A tyrosine on one strand of the target, a C1q domain-containing protein from Cyprinoidei, meets both a strand and a helix of the starting design, an 85-residue minibinder. All structures and outcomes here come from computation, not measurement.

Target sequence: MASELQKIVDATEKKLKALETRIANSKVQIVKLQKENQGETSVFNGYIGPVNADTTLIYKKIYSNVGDAYNKSTGIFTAPVRGVYYFSFFYHCSVKNPTWLALYRNGKKEAITKHHKTECYTENGGNGLTLLLEKGDQVYMVLQKETWIWDGDDFVTVFCGFLLNAM

Starting binder: GVSFFFVVAASDSKDELISAFFEVFTKLMEQIIKKSGGKITPEVFAEFKEAYKIVKEIFEEVAKATGSDNSALKRIFANFDKMFS

Predicted structure:
């Protein structure tokens, strides 16, 4: 099979075998230390917030930023071309404190998620939406004042986006 | 046309398996975009979905083989399942 997908699968399997070998070679030591350090990572308390004012979340870890449109210093995506874009964000929340997280475009709320403090919510939250953006439109995530978001051991506070169709 | 794609997280994961998943998956998506000449087509989106399914299965097998408790990885998969559904 010479499909593009098969080539990607083969390359992925090689990388994963190398990862598996590395983990196996260091499992007795590093995996146990990482599990112990995972216990230590709960010392972060796992929270962003509470914030004193509506706060733009800054996502400092870049897994991918093709086109360099996301600015890790400001937390702002700036649409480089007019087009239809898809955005998704997800997070974890605590039952003791509310989470109100919204995706904004140019200061206007486009999507929200919220969890009230009286509800038990131990799973991921999030939303996704499609937006027609003009060049220069700014998109970013805002945590509402006096609310929290979990960014602890689960490491599930993620913001994604991509251009679906240039117009 | 050139595609624009980002995946960002609030903090670095200290779990090697989670970090590797994000690195491998986003790199695969970048390669798909590059090989398509930057065009977004139905075939590109189908390739994203198939790449995700394959990477998910591989990382599930690695987690199982290493005996890792990966509840966070499962939560990440739940979110990406929604994204690509």
């Amino acid at each position: 099979m010479a499909s593009e997908l098969q080539k990607i699968v083969d390359a992925t399997e090689k990388k994963l075998k190398a990862l598996e070998t590395r983990i196996a070679n260091s499992k007795v030591q590093i995996v146990k230390l990482q599990k112990e350090n995972q216990g230590e990572t709960s010392v972060f308390n796992g929270y962003i917030g509470p914030v004193n004012a509506d706060t733009t979340l800054i996502y400092k870890k870049i897994y991918s930023n093709v086109g360099d449109a996301y600015n890790k210093s400001t937390g702002i995506f700036t649409a480089p071309v007019r087009g239809v874009y898809y955005f998704s964000f997800f997070y974890h929340c605590s039952v003791k404190n509310p989470t109100w997280l919204a995706l904004y475009r140019n200061g206007k709320k486009e999507a929200i998620t919220k969890h009230h403090k009286t509800e038990c919510y131990t799973e991921n939250g999030g939303n996704g939406l499609t937006l027609l953006l003009e060049k220069g439109d700014q998109v970013y995530m805002v945590l509402q004042k006096e609310t929290w978001i979990w960014d602890g051991d689960d490491f599930v506070t993620v913001f994604c986006g991509f251009l679906l169709n240039a117009m | 046309g050139v595609s624009f794609f980002f995946v960002v997280a609030a903090s670095d994961s200290k779990d090697e398996l989670i970090s590797a998943f994000f690195e491998v998956f986003t790199k695969l998506m970048e390669q798909i975009i590059k090989k398509s000449g930057g065009k977004i087509t139905p075939e590109v989106f189908a390739e994203f979905k198939e790449a995700y399914k394959i990477v998910k299965e591989i990382f599930e097998e690695v987690a199982k083989a290493t005996g890792s408790d990966n509840s966070a990885l499962k939560r990440i998969f739940a979110n990406f399942d929604k994204m690509f559904s």

That tyrosine is the target's Tyr63. Every mutation is in the binder, and each mutant is compared with the reference, the best design so far.

## Position 12

Problem: What does aspartate 12 to glutamate, in the loop after the strand, do to the interaction?

Solution: It is predicted to tighten it, and the mutant becomes the reference. Asp12 forms a salt bridge with target Lys61, whereas the longer glutamate rests against that lysine. This exchange does not obviously explain the gain.

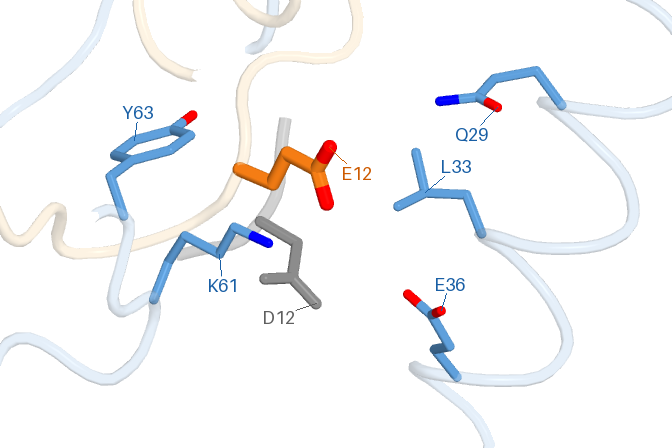
Aspartate 12 (gray) to glutamate (orange), with target residues including Lys61 and Tyr63 in blue. These views use one predicted model apiece and draw its polar contacts as dashes; the text counts only contacts that most of the models share.

## Positions 6, 15 and 22

Problem: Are phenylalanine 6 to methionine, aspartate 15 to asparagine and phenylalanine 22 to leucine worth making?

Solution: Probably; a binding gain is predicted, and all are kept. The strand slips by one residue: Met6 lies against target Ser64 and Phe162, away from the aromatic cluster (Tyr70, Phe77, Phe159) that held the binder's Phe6. Loop residue Asn15 gains a hydrogen bond to target Asp154, which aspartate might repel. Helical Leu22 keeps target Tyr63 but loses Val156 and Val158. No single mutation can take credit.

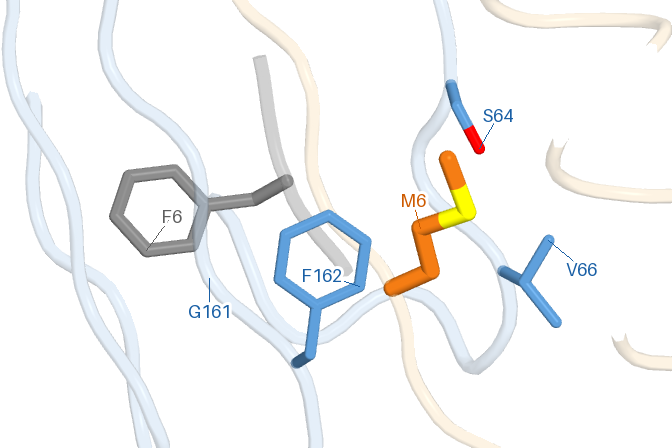
Phenylalanine 6 to methionine, old binder overlaid on the new pose, near target Ser64 and Phe162.

## Positions 5, 47 and 75

Problem: True or false: combining phenylalanine 5 to leucine, glutamate 47 to leucine and arginine 75 to glutamate beats the reference.

Solution: False; it is predicted to underperform. Leu5 keeps the strand's backbone bond to target Leu163, and helical position 47 still touches target Met1. In the third helix, Glu75 trades target His92, Phe155 and Asp154 for Asn124. An acid near that aspartate may contribute to the loss.

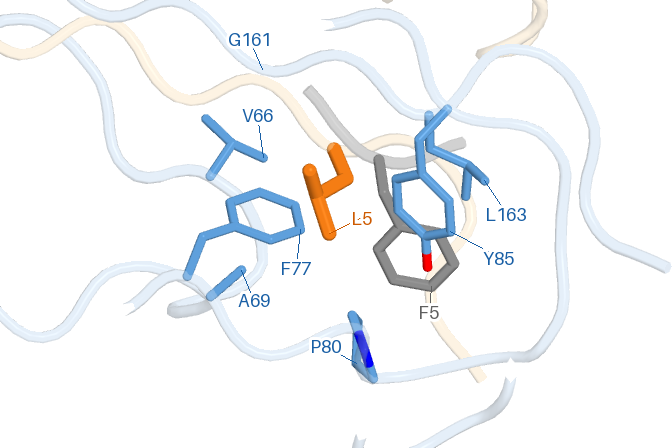
Phenylalanine 5 to leucine, near target Phe77, Pro80 and Leu163.

## Position 9

Problem: Could alanine 9 to arginine, in the strand, weaken the interaction?

Solution: Yes, weaker binding is predicted. Ala9 touches target Tyr70 and pairs with the Phe159 backbone. Arginine gains a salt bridge to target Asp151, but approaches positive Lys60 and pairs with Thr157 as the pose shifts. It is probably too large for alanine's place.

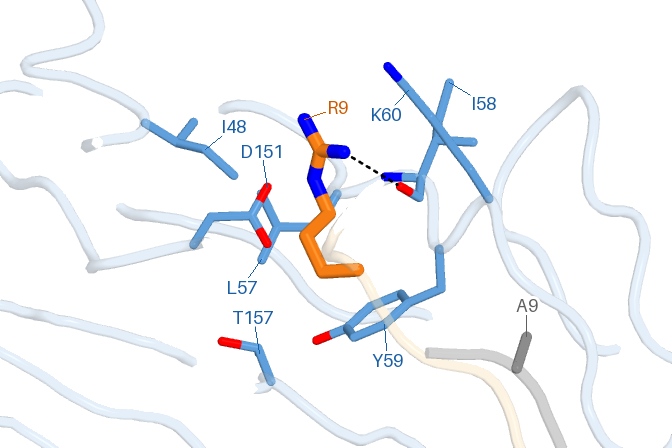
Alanine 9 to arginine, old binder overlaid, near target Lys60, Asp151 and Thr157.

## Positions 5, 6 and 22

Problem: What follows from phenylalanine 5 to valine, methionine 6 to phenylalanine and leucine 22 to methionine?

Solution: The modelled interaction loosens. Phe6 returns to the target's aromatic cluster, and Val5 pairs with target Val66 instead of Leu163, while Met22 stays on target Tyr63. Restoring the strand's original alignment may be the cost.

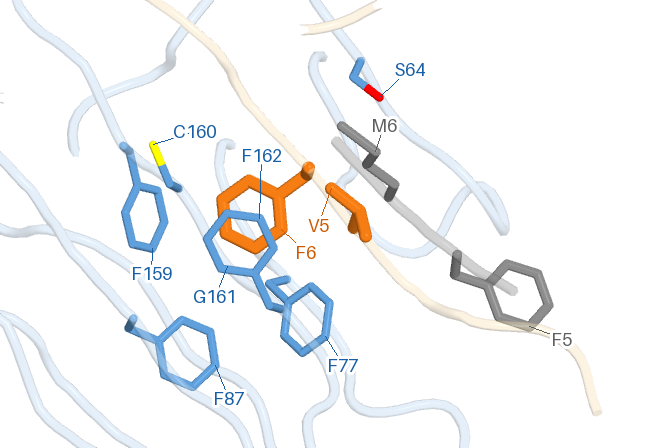
Methionine 6 to phenylalanine and phenylalanine 5 to valine, old binder overlaid, near target Phe77 and Phe162.

## Position 28

Problem: Is leucine 28 to phenylalanine, in the first helix, worthwhile?

Solution: Not for binding; little change is expected, so the reference stays. The side chain moves from target Leu5 and Ile8 to Thr12, apparently an even trade in packing.

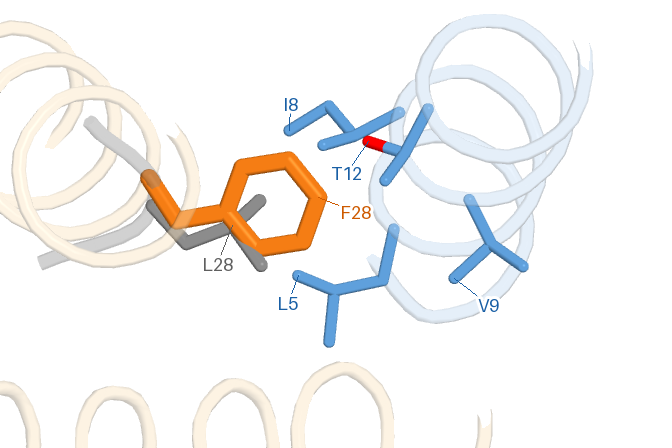
Leucine 28 to phenylalanine, near target Leu5, Ile8 and Thr12.

## Positions 2, 5 and 72

Problem: True or false: a mutant with valine 2 to proline, phenylalanine 5 to valine and alanine 72 to glycine outperforms the reference.

Solution: True, by prediction, and it becomes the reference. Ahead of the strand, Pro2 meets target Gly67 and Pro80, where valine had no lasting partner. Val5 nestles against target Phe77, Pro80 and Tyr85, this time keeping the Leu163 pairing. Helical Gly72 only grazes target Asp154, which alanine leaned on. The added packing may help, though no mutation is isolated.

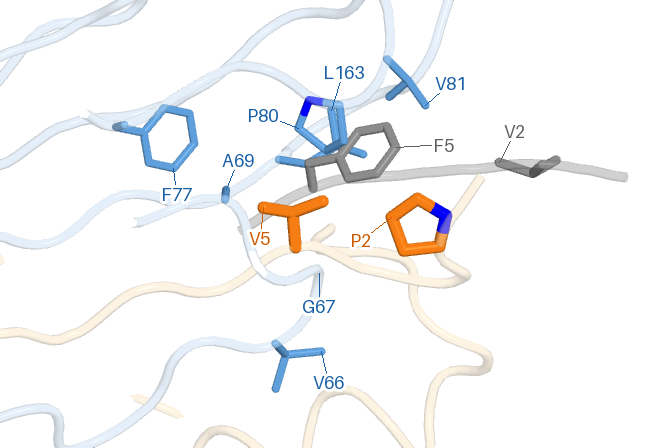
Phenylalanine 5 to valine and valine 2 to proline, near target Gly67, Pro80 and Leu163.

## Positions 24, 75 and 76

Problem: Could valine 24 to glutamate, arginine 75 to proline and isoleucine 76 to glycine weaken binding?

Solution: Yes, that is the prediction. Helical Glu24, replacing a barely engaged valine, gains a salt bridge to target Lys15. However, Pro75 loses hydrogen bonds to target Asn124 and Asp154, and Gly76 loses target Val156. Proline and glycine may also destabilize the third helix.

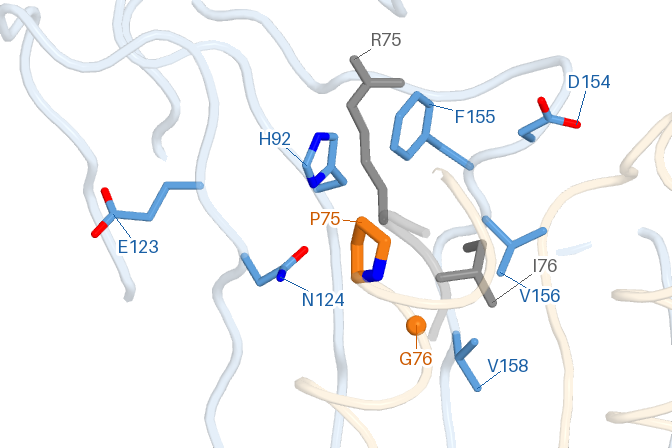
Arginine 75 to proline and isoleucine 76 to glycine, near target Asn124, Asp154 and Val156.

## Position 57

Problem: How does glutamate 57 to arginine, in the second helix, affect the interaction?

Solution: It is predicted to hold, and the reference stays. Neither side chain steadily touches the target, which probably explains why reversing the charge matters little.

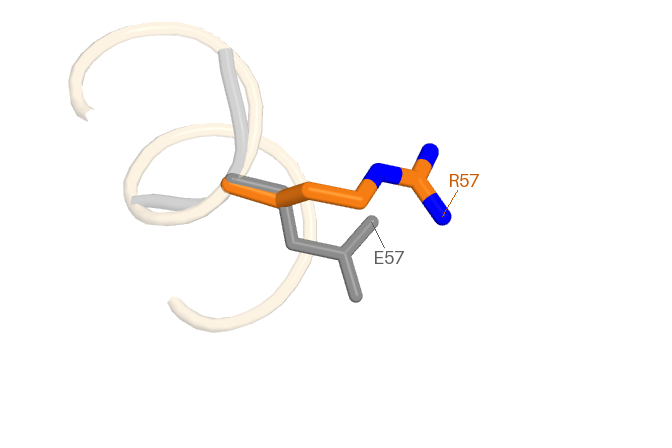
Glutamate 57 to arginine, old binder overlaid, with no target residue close enough to draw.

## Position 7

Problem: Is valine 7 to leucine, in the strand, worth making?

Solution: Probably not; binding is predicted to fall. Leucine keeps valine's contacts with the target's aromatic cluster, but neighboring Met6 loses a hydrogen bond to target Ser64, and Ala9 leaves target Tyr70. The smaller, beta-branched valine may seat the strand better.

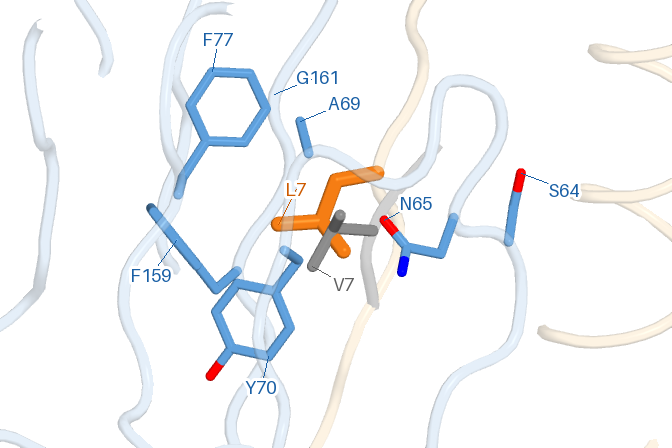
Valine 7 to leucine, near target Tyr70, Phe77 and Phe159.

## Positions 8, 16 and 31

Problem: True or false: valine 8 to isoleucine, glutamate 16 to lysine and glutamine 31 to tryptophan together beat the reference.

Solution: False; predicted binding is far worse. The pose shifts, and Ile8 pairs with target Phe159 instead of Tyr63 and Ser64. In the first helix, Lys16 swaps a like-charge approach to target Glu36 for contact with Leu33, and Trp31 newly reaches target Lys15. The displaced strand is a plausible cause, but no single mutation can be blamed.

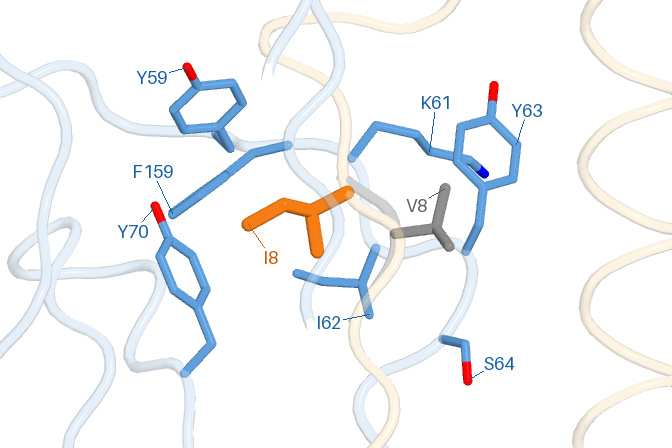
Valine 8 to isoleucine, near target Tyr63, Ser64 and Phe159.

## Positions 9, 13 and 61

Problem: Could alanine 9 to valine, serine 13 to lysine and glutamate 61 to tyrosine weaken the interaction?

Solution: Yes, weakening is expected. Val9 adds packing against target Tyr59 and Ile62, loop residue Lys13 leaves target Asp153 for a salt bridge with Asp151, and helical position 61 remains unengaged. Meanwhile, binder Val7 loses target Phe159, and Ser11 loses a hydrogen bond to target Thr157. Extra bulk may disturb these neighbors.

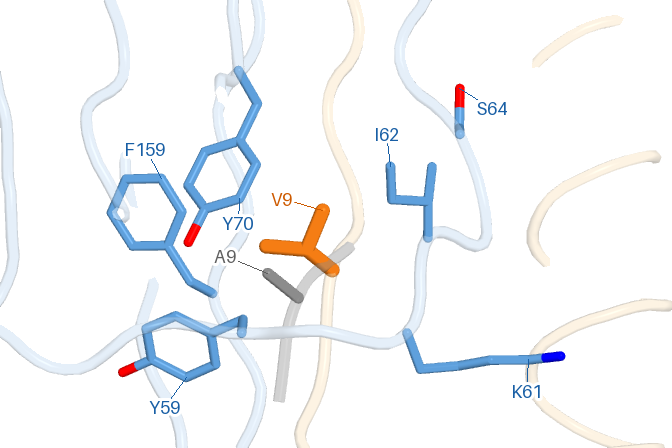
Alanine 9 to valine, near target Tyr59, Ile62 and Tyr70.

## Positions 20, 23 and 65

Problem: What do the helical mutations alanine 20 to lysine, glutamate 23 to serine and alanine 65 to aspartate do?

Solution: Nothing notable is predicted, so the reference stays. Lys20 reaches target Ser26, where alanine only brushed Leu33. Ser23 retains target Tyr63, and position 65 still has no steady partner. These positions appear tolerant.

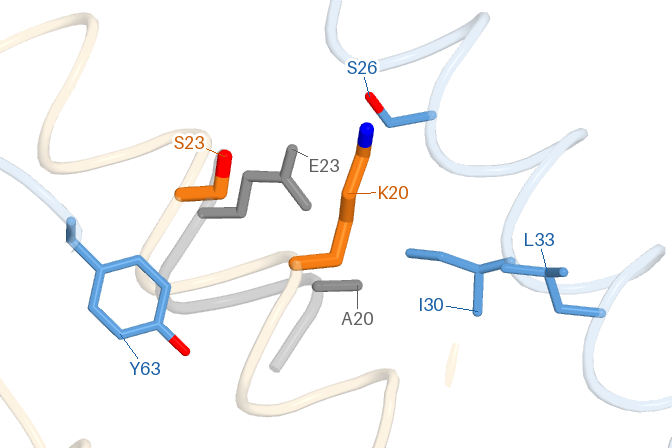
Alanine 20 to lysine and glutamate 23 to serine, near target Ser26 and Tyr63.

## Positions 19, 26 and 58

Problem: Are serine 19 to phenylalanine, threonine 26 to leucine and isoleucine 58 to glutamate, all helical, worthwhile?

Solution: Probably not; predicted binding falls sharply. Phe19 gains packing against target Lys61 and Tyr63, but Leu26 loses target Ser64. Glu58 puts a charge against the target's hydrophobic Leu16, isoleucine's former partner, and near its acidic Glu13. That mismatch may contribute, though it is not tested alone.

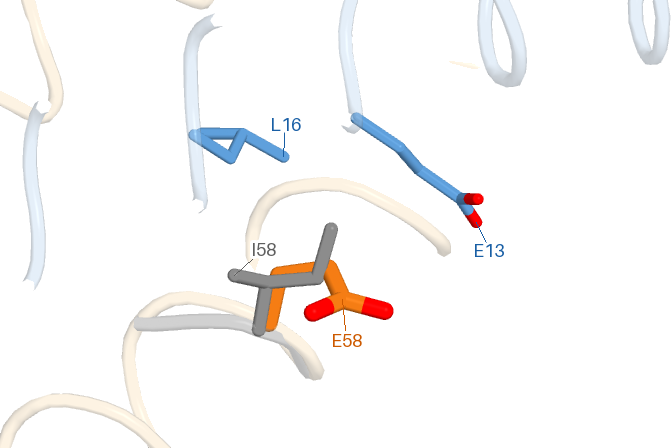
Isoleucine 58 to glutamate, old binder overlaid, near target Glu13 and Leu16.

## Position 11

Problem: True or false: serine 11 to leucine, just past the strand, outperforms the reference.

Solution: False; weaker binding is predicted. Leucine keeps the backbone pairing with target Thr157 and touches Tyr59 and Ile149, but lacks the hydroxyl that bonds to target Asp151 and Thr157. The new packing apparently cannot repay that loss.

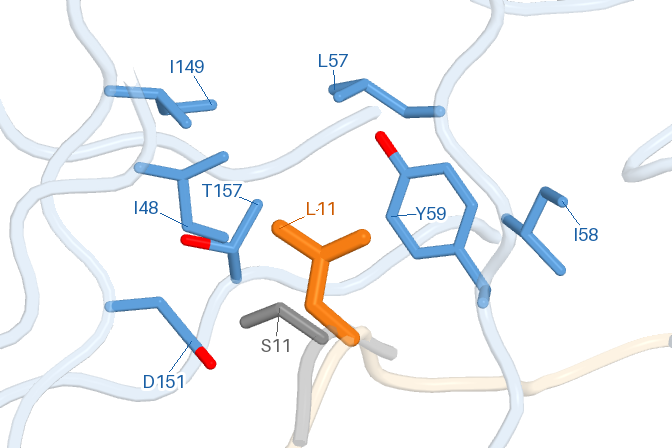
Serine 11 to leucine, near target Tyr59, Asp151 and Thr157.

## What this target wants

The best design is predicted to bind far better than the start. It carries Pro2, Val5, Met6, Glu12, Asn15, Leu22 and Gly72.

Final binder: GPSFVMVVAASESKNELISAFLEVFTKLMEQIIKKSGGKITPEVFAEFKEAYKIVKEIFEEVAKATGSDNSGLKRIFANFDKMFS

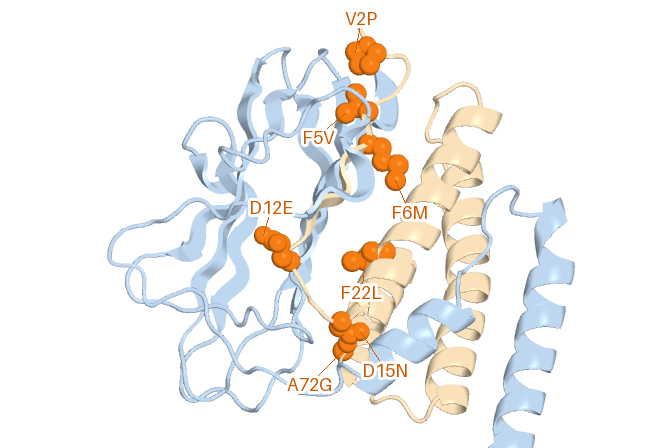
The final complex, with the target pale blue, the binder pale orange and mutated side chains as orange spheres.

The predictions favor a binder strand, positions 5 to 10, whose backbone pairs with target Lys60 to Val66 on one side and Phe159 to Leu163 on the other. Its preferred side chains are modest and hydrophobic: methionine at 6, valine at 5, 7 and 8, and alanine at 9. Beyond it, they favor polar Ser11 and Asn15 facing the target's acidic loop.

In the binder's helices, where the evidence comes from combined mutations, the favored design keeps hydrophobic Ile58 and Ile76, hydrogen-bonding Arg75, and packing around target Tyr63. The predictions argue against enlarging positions 7 and 9, shifting the strand from this alignment or removing the hydroxyl at 11, and, less certainly, against acids at 58 or 75 and helix breakers at 75 and 76.